# Side-chain changes in an antibody Fv modelled against a peptidylprolyl isomerase

The binder covers a surface of a eukaryotic peptidylprolyl isomerase where a hydrophobic, glycine-containing loop lies between a lysine-flanked sheet and short helices. All structures are computer models, and the effects on binding are predicted from them rather than measured.

Target sequence: MGVTRTVVREGAGRTPNAGEVVKAHYTGRLKDSGHEFDSSRDRGKPLTFVIGIGSVIKGWDEGISEMKLGEASTLHVTSDYGYGREGAGPIPPNADLEFDVELVAIGNDAIPGNSSVSTCEAFGIQLCAVQ

Starting Fv: VH: QVQLQESGPGLVKPSETLSLTCAVSGHSVSGNYTWGWIRQPPGRGLEWIGSIDFSGNTYTNPSLKSRATISVDTSKNQFSLKLNSVTAADTAVYYCARELQLPFGFEYWGQGTLVTVSS VL: DIQLTQSPSFLSASVGDRVTIICRASQGIDDLLAWYQQKPGKAPKLLIYAADRLYSGVPSRFSGSGSGTEFTLTISSLQPEDFATYYCQQLASLPWTFGQGTKVEIK

Here is the predicted structure of the unmutated complex.
Amino acid sequence: MGVTRTVVREGAGRTPNAGEVVKAHYTGRLKDSGHEFDSSRDRGKPLTFVIGIGSVIKGWDEGISEMKLGEASTLHVTSDYGYGREGAGPIPPNADLEFDVELVAIGNDAIPGNSSVSTCEAFGIQLCAVQ
Amino acid sequence: QVQLQESGPGLVKPSETLSLTCAVSGHSVSGNYTWGWIRQPPGRGLEWIGSIDFSGNTYTNPSLKSRATISVDTSKNQFSLKLNSVTAADTAVYYCARELQLPFGFEYWGQGTLVTVSS
Amino acid sequence: DIQLTQSPSFLSASVGDRVTIICRASQGIDDLLAWYQQKPGKAPKLLIYAADRLYSGVPSRFSGSGSGTEFTLTISSLQPEDFATYYCQQLASLPWTFGQGTKVEIK
């Protein structure tokens, strides 16, 4: 209910506190159709935002607050934790959403730009460089 | 299609409470958005007063020293500002606005209402 | 509190000019910066968010750049409707704060 989180690749270290600046890569899809409506990976840089203060949808504020630095997870967001009865742009009214999210920085703490370990894969893609 | 309209008295006496209401149309005030108040003294820059998020948490500018209260009335689809103990320094155009969710900034603004604090 | 200082505070320009406005933050704010245009008697209008992203419906002659502490708003070819006051705003730390504004007037 609201938001649920399916961990795809575990992170390490801490979770963010409310009011911290975080960076996350994401791909958003409509749950019913699977249609992708937005992705930070298409833009080549993560989204920067302040967590826990209502700057993002409720599903993100609550779901990403539970993620550890470096975690890759799918957030399953009901419409009331998303864009609700009004929708937004390409998102229709009452849409349930799925977000593939990778938390790449919390404040000054960031994941390395590359890694030689196989656990860097998630969502069918390589999330960090293989040496 | 989201429209915001400020309303309230244009003249408030010093030491009294300034009360403003923002009527929201084309969108529910109880949706997944954050609603804010910004003011602009005549001929000067913009100052954020405070915001209320979709969970009912309020955030106010510390410069107002807890004089500002922001609230939501879902039955009227409105949100409101009360500013206690006003002085001439509180004379400004007051704007209500909706904060953009992914990405950030204030995307929809009311037209603004001038409030003059004068005896 | 994060202070934003805009340069210049005032400029005079002609239609067709390339205009650049600078916003400097007192501490690092990543790309959490927005730009607004305000015409006399009107509410501000969002132009740029996340430092370099163009808001929907804003003409492509507007662009933003920068990260950290220094940011620019550029108008590649100034049009008559662009004579206005421009404000930057940071969204990295509460309280949200604005620059003092840059007034762009016709020469």

Numbering is sequential along each chain, not by an antibody scheme. Binder residues are marked VH or VL, and unmarked residues belong to the target. The starting Fv is the first lead, and each design is made from and compared with the current lead.

## 1. VL Leu32Ile

VL Leu32Ile is predicted to diminish binding sharply. The CDR-L1 leucine rests against Val21 and Thr48, whereas the variant cannot be placed reliably. Isoleucine is equally hydrophobic but branches nearer the backbone, suggesting that shape matters here.

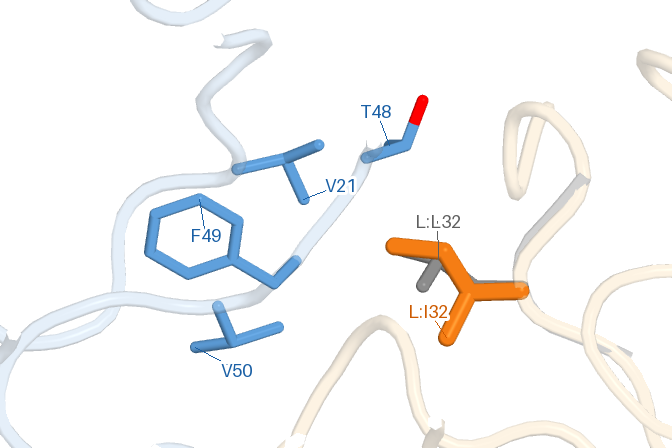
VL Leu32Ile overlaid on the earlier pose near Val21 and Thr48, with the old side chain gray, the new one orange and target residues blue. Only one of the repeated predictions is pictured each time, with dashes for its possible hydrogen bonds; the discussion ignores those that don't recur across predictions.

## 2. VH Gln101Leu

The predicted effect of VH Gln101Leu is negative. In CDR-H3, glutamine hydrogen-bonds to the backbone of Val56 and Ile57. Leucine lies against Ser55, Val56 and Ile57 but cannot form those bonds, which probably explains the loss.

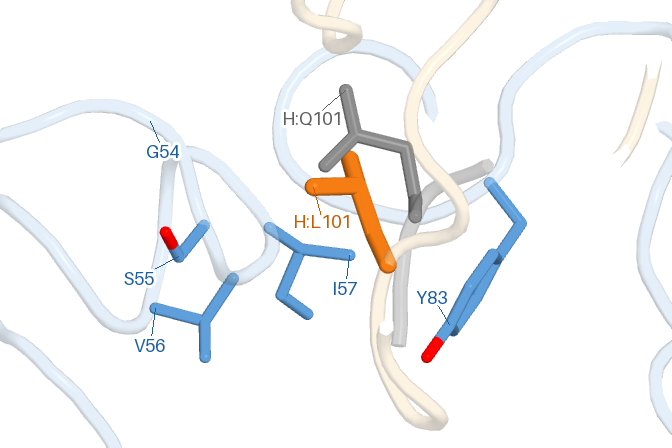
VH Gln101Leu beside Ser55, Val56 and Ile57.

## 3. VL Asp52Trp

VL Asp52Trp has a strongly negative predicted effect. The CDR-L2 aspartate forms a salt bridge with Lys45, and the variant has no dependable pose. Lost charge, added bulk or both may be responsible.

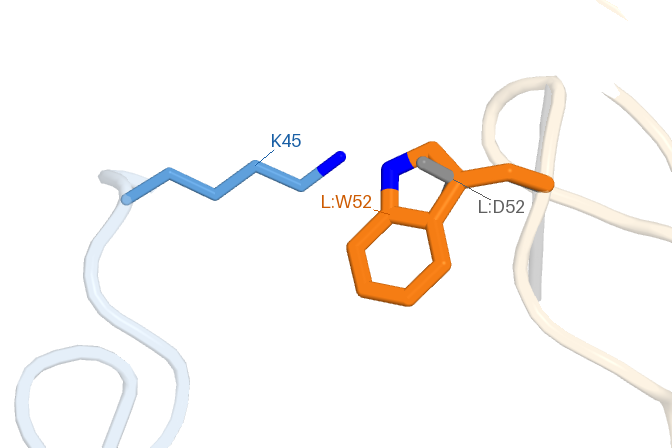
VL Asp52Trp overlaid on the earlier pose near Lys45.

## 4. VL Leu32Tyr

With VL Leu32Tyr, predicted binding falls steeply. The model again finds no convincing placement. A large ring may fit poorly in the space that leucine fills against Val21 and Thr48.

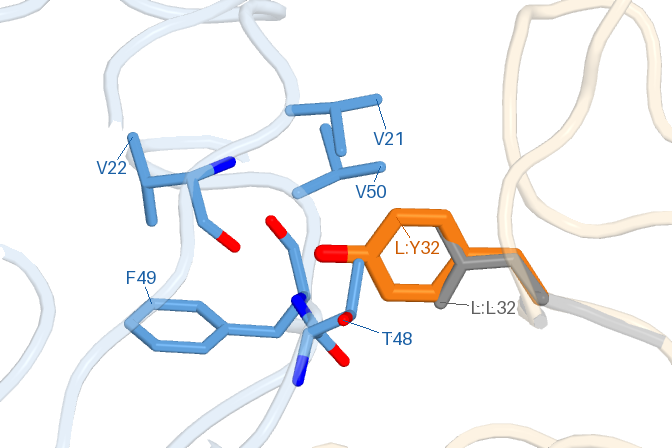
VL Leu32Tyr overlaid on the earlier pose near Val21, Thr48 and Val50.

## 5. VH Tyr59Thr

VH Tyr59Thr is predicted to diminish binding greatly. The CDR-H2 tyrosine covers Ile53, while the variant's pose is uncertain. Threonine is probably too short to supply the same hydrophobic surface.

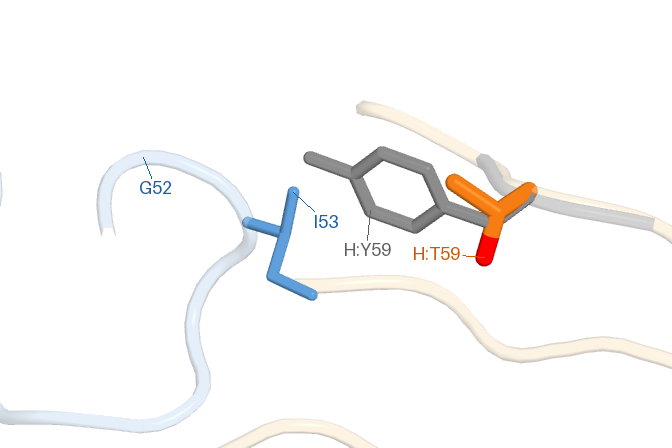
VH Tyr59Thr overlaid on the earlier pose near Gly52 and Ile53.

## 6. VH Tyr59Phe

For VH Tyr59Phe, the predicted effect is negative. The loss is smaller than with threonine, consistent with a useful ring beside Ile53, although the pose is unreliable. The hydroxyl also seems to matter, for reasons the contacts do not reveal.

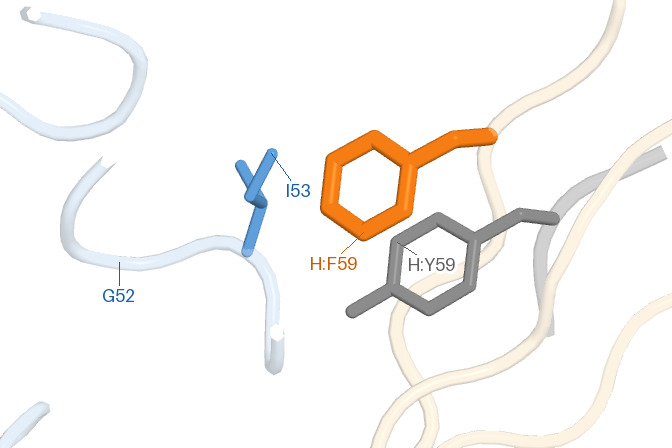
VH Tyr59Phe beside Gly52 and Ile53.

## 7. VH Tyr59Glu

A large drop in predicted binding follows VH Tyr59Glu. No trustworthy pose emerges. Glutamate lacks the ring and would bring a charge next to nonpolar Ile53, plausibly a poor match.

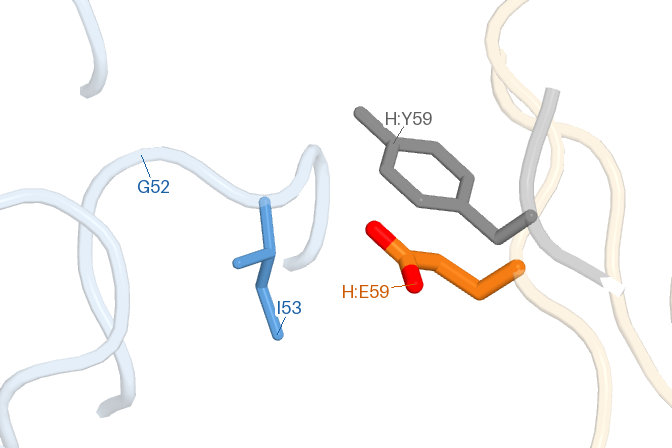
VH Tyr59Glu beside Gly52 and Ile53.

## 8. VH Phe54Tyr

VH Phe54Tyr is predicted to boost binding. The CDR-H2 ring keeps its contacts with Gly54, Ile57 and Lys58, and the new hydroxyl allows hydrogen bonds to Asp61 and the Val56 backbone. A polar group appears to suit this partly charged site. This design becomes the current lead.

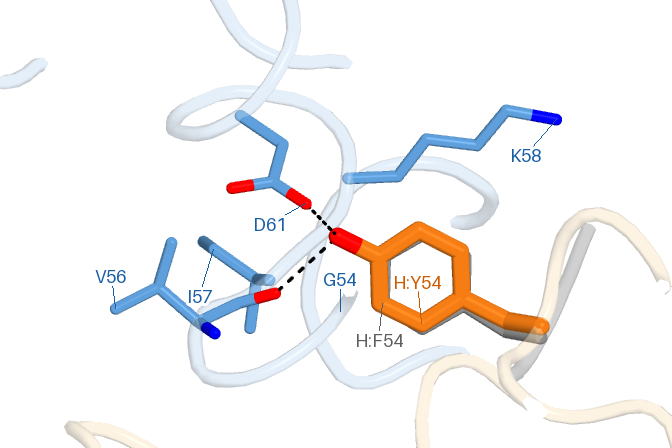
VH Phe54Tyr among Gly54, Val56, Ile57, Lys58 and Asp61.

## 9. VL Leu32Ile

Repeated on the new lead, VL Leu32Ile has a strongly negative predicted effect. Isoleucine still touches Thr48 but loses Val21, supporting the inference that leucine's shape lets it span both.

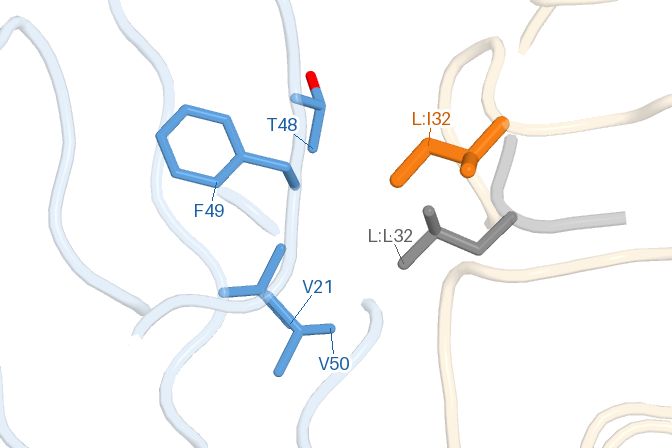
VL Leu32Ile beside Val21, Thr48 and Val50.

## 10. VH Asn32Tyr

VH Asn32Tyr is predicted to diminish binding. The CDR-H1 asparagine hydrogen-bonds to the backbone of Asp80 and Gly82, while tyrosine instead leans on Tyr83 and Gly84. That packing, and a new bond from VH Tyr54 to the Lys58 backbone, apparently fail to compensate.

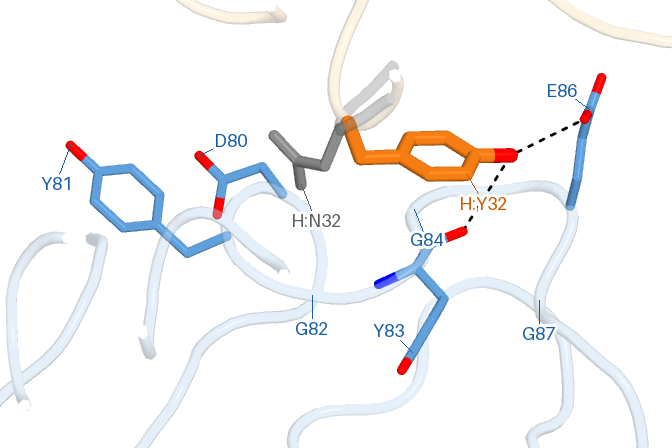
VH Asn32Tyr near Asp80, Gly82, Tyr83 and Gly84.

## 11. VH Phe104Lys

The predicted effect of VH Phe104Lys is positive. In the current lead, this CDR-H3 phenylalanine only grazes Leu47 and Thr48. Lysine contacts and hydrogen-bonds to Ser55, while VH Pro103 settles against Leu47. A non-aromatic side chain may let the loop seat better. The change is carried forward.

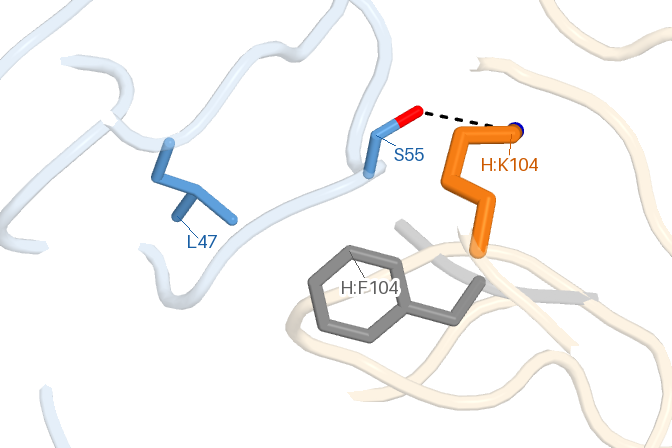
VH Phe104Lys near Leu47 and Ser55.

## 12. VH Phe106Lys

VH Phe106Lys is predicted to boost binding greatly. The CDR-H3 phenylalanine has no consistent target contact, and lysine merely brushes Glu86, so direct contacts do not explain the gain.

The interface rearranges, however. VH Asn32 gains packing against Ile57 and Lys58 and a bond to the Lys58 backbone. Its bond to Asp80 disappears, as do the VH His27 contact with Glu86 and the VH Tyr54 bond to Val56. The benefit may come from a reseated CDR-H3. This design becomes the current lead.

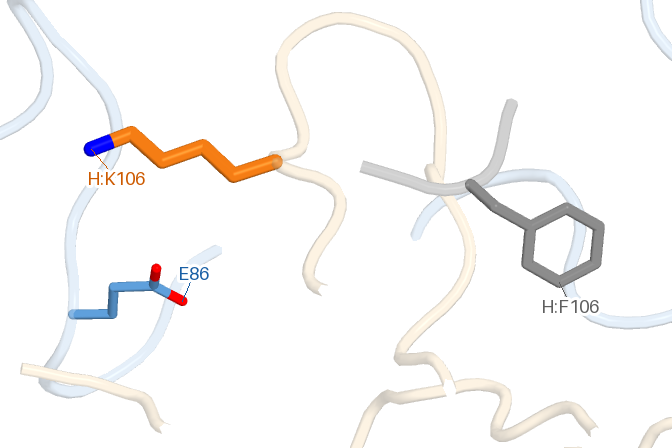
VH Phe106Lys near Glu86, with the old binder overlaid on the new pose.

## 13. VH Tyr54Ser

VH Tyr54Ser leaves predicted binding about the same. Serine gives up the packing against Gly54 and Asp61 and the hydrogen bond to Asp61, and scarcely reaches Lys58. Bonds regained from VH Asn32 to Asp80 and from VH Gln101 to Val56 may compensate, although VH Asn32 loses other contacts. The lead keeps tyrosine, but evidently does not depend on it.

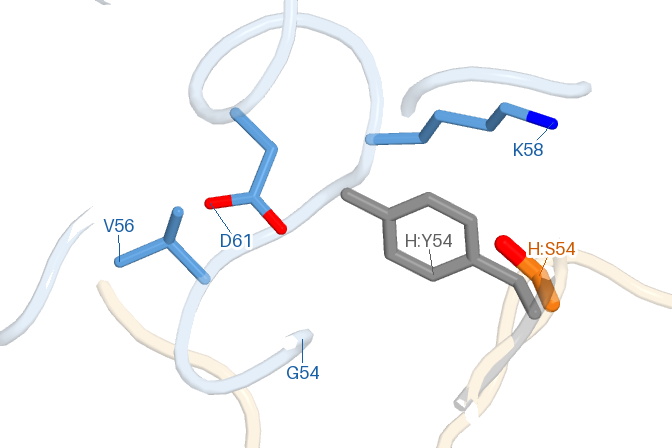
VH Tyr54Ser near Gly54, Lys58 and Asp61.

## 14. VH Lys104Leu

The predicted effect of VH Lys104Leu is neutral. In the current lead, lysine lies against Phe37, Asp38, Tyr83 and Pro90, and its backbone hydrogen-bonds to Tyr83. Leucine preserves all of this and adds Ile91, suggesting that aliphatic packing matters more than charge. Lysine stays.

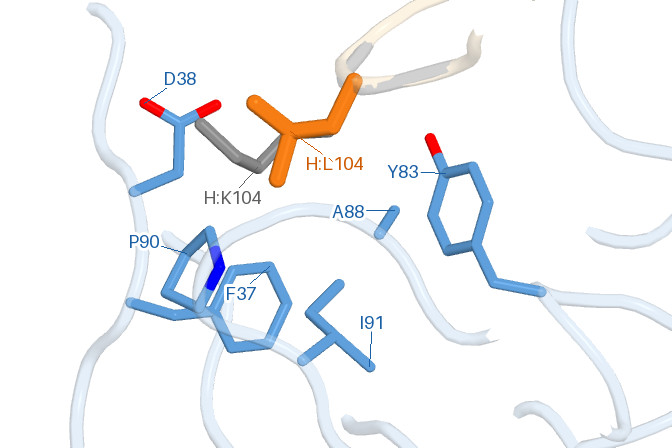
VH Lys104Leu among Phe37, Asp38, Tyr83, Pro90 and Ile91.

## 15. VL Asp31Tyr

With VL Asp31Tyr, predicted binding is essentially unchanged. The CDR-L1 aspartate forms a salt bridge with Lys45 and a hydrogen bond to Thr48, whereas tyrosine simply rests against Lys45. These polar contacts appear dispensable, perhaps because VL Asp52 also pairs with Lys45. The change is not kept.

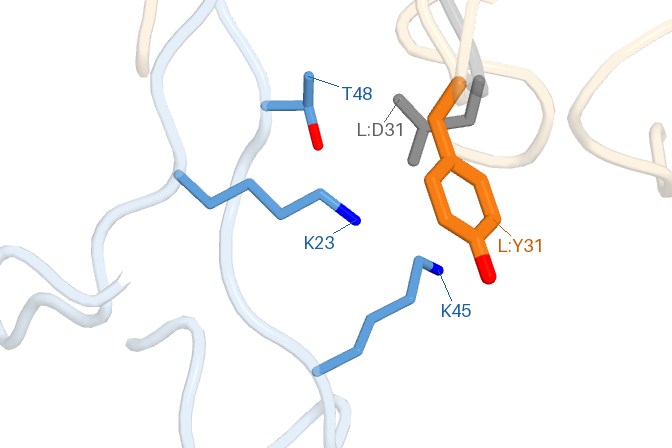
VL Asp31Tyr near Lys23, Lys45 and Thr48.

## 16. VH Asp53Asn

VH Asp53Asn makes no appreciable difference to predicted binding. The CDR-H2 aspartate skims Gly52, Ile53 and Gly54, while asparagine packs against Ile53 and hydrogen-bonds to its backbone. Any gain may be offset as VH Asn32 trades its Ile57 contact and its Lys58 and Tyr81 bonds for a bond to Asp80. The lead is unchanged.

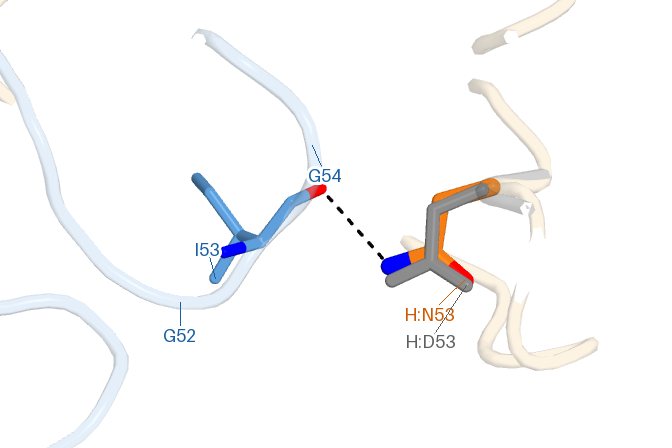
VH Asp53Asn beside Gly52, Ile53 and Gly54.

## 17. VL Asp31Ser

For VL Asp31Ser, the predicted effect is neutral. Serine loses the Lys45 salt bridge and hardly touches Thr48, but VL Asp30 takes over the hydrogen bond to Thr48. Nearby aspartates again seem able to compensate. The lead stands.

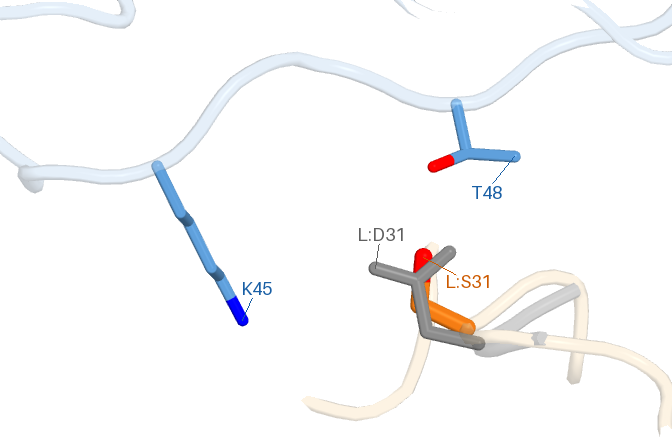
VL Asp31Ser near Lys45 and Thr48.

## The best design

The best is design 12, carrying VH Phe54Tyr/Phe104Lys/Phe106Lys. Its interface is modelled with confidence, and its predicted binding is far stronger than that of the starting Fv.

Final Fv: VH: QVQLQESGPGLVKPSETLSLTCAVSGHSVSGNYTWGWIRQPPGRGLEWIGSIDYSGNTYTNPSLKSRATISVDTSKNQFSLKLNSVTAADTAVYYCARELQLPKGKEYWGQGTLVTVSS VL: DIQLTQSPSFLSASVGDRVTIICRASQGIDDLLAWYQQKPGKAPKLLIYAADRLYSGVPSRFSGSGSGTEFTLTISSLQPEDFATYYCQQLASLPWTFGQGTKVEIK

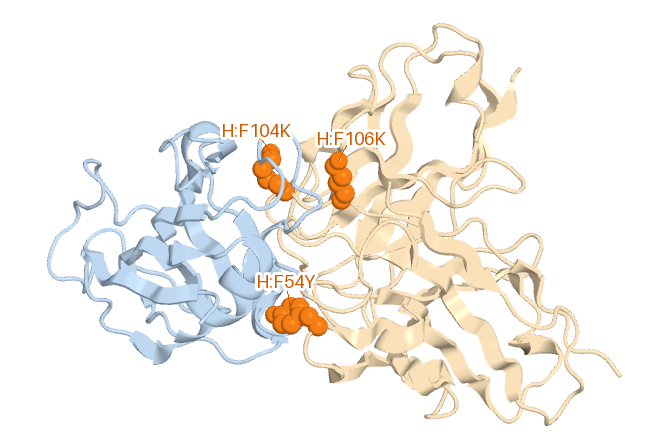
The final complex, with the target pale blue, the binder pale orange and side chains that differ from the start as orange spheres.

## What the predictions favor

The predictions favor closely fitted packing at two sites: leucine at VL 32 across Val21 and Thr48, and tyrosine at VH 59 against Ile53, which VL Leu94 and VL Trp96 also contact. They favor amides able to bond to the target backbone at VH 32 and, at least in the starting pose, VH 101. Aspartate is preferred to tryptophan at VL 52, opposite Lys45.

In the final model, VH Leu102 makes backbone bonds with Ser55 and Ile57, VH Pro103 meets Tyr26, Ile57 and Trp60, and VH Arg98 and VH Tyr108 engage Glu86, though none was varied. VH 104 accepts lysine or leucine. Lysine at VH 106 gives the largest predicted gain, apparently indirectly. VH 54 accepts tyrosine or serine, and VH 53 and VL 31 tolerate the changes tried.

The predictions argue against isoleucine or tyrosine at VL 32, small or charged residues at VH 59, and even phenylalanine there. They also disfavor trading backbone hydrogen bonds for nonpolar packing, and keeping the original phenylalanines at VH 54, 104 and 106.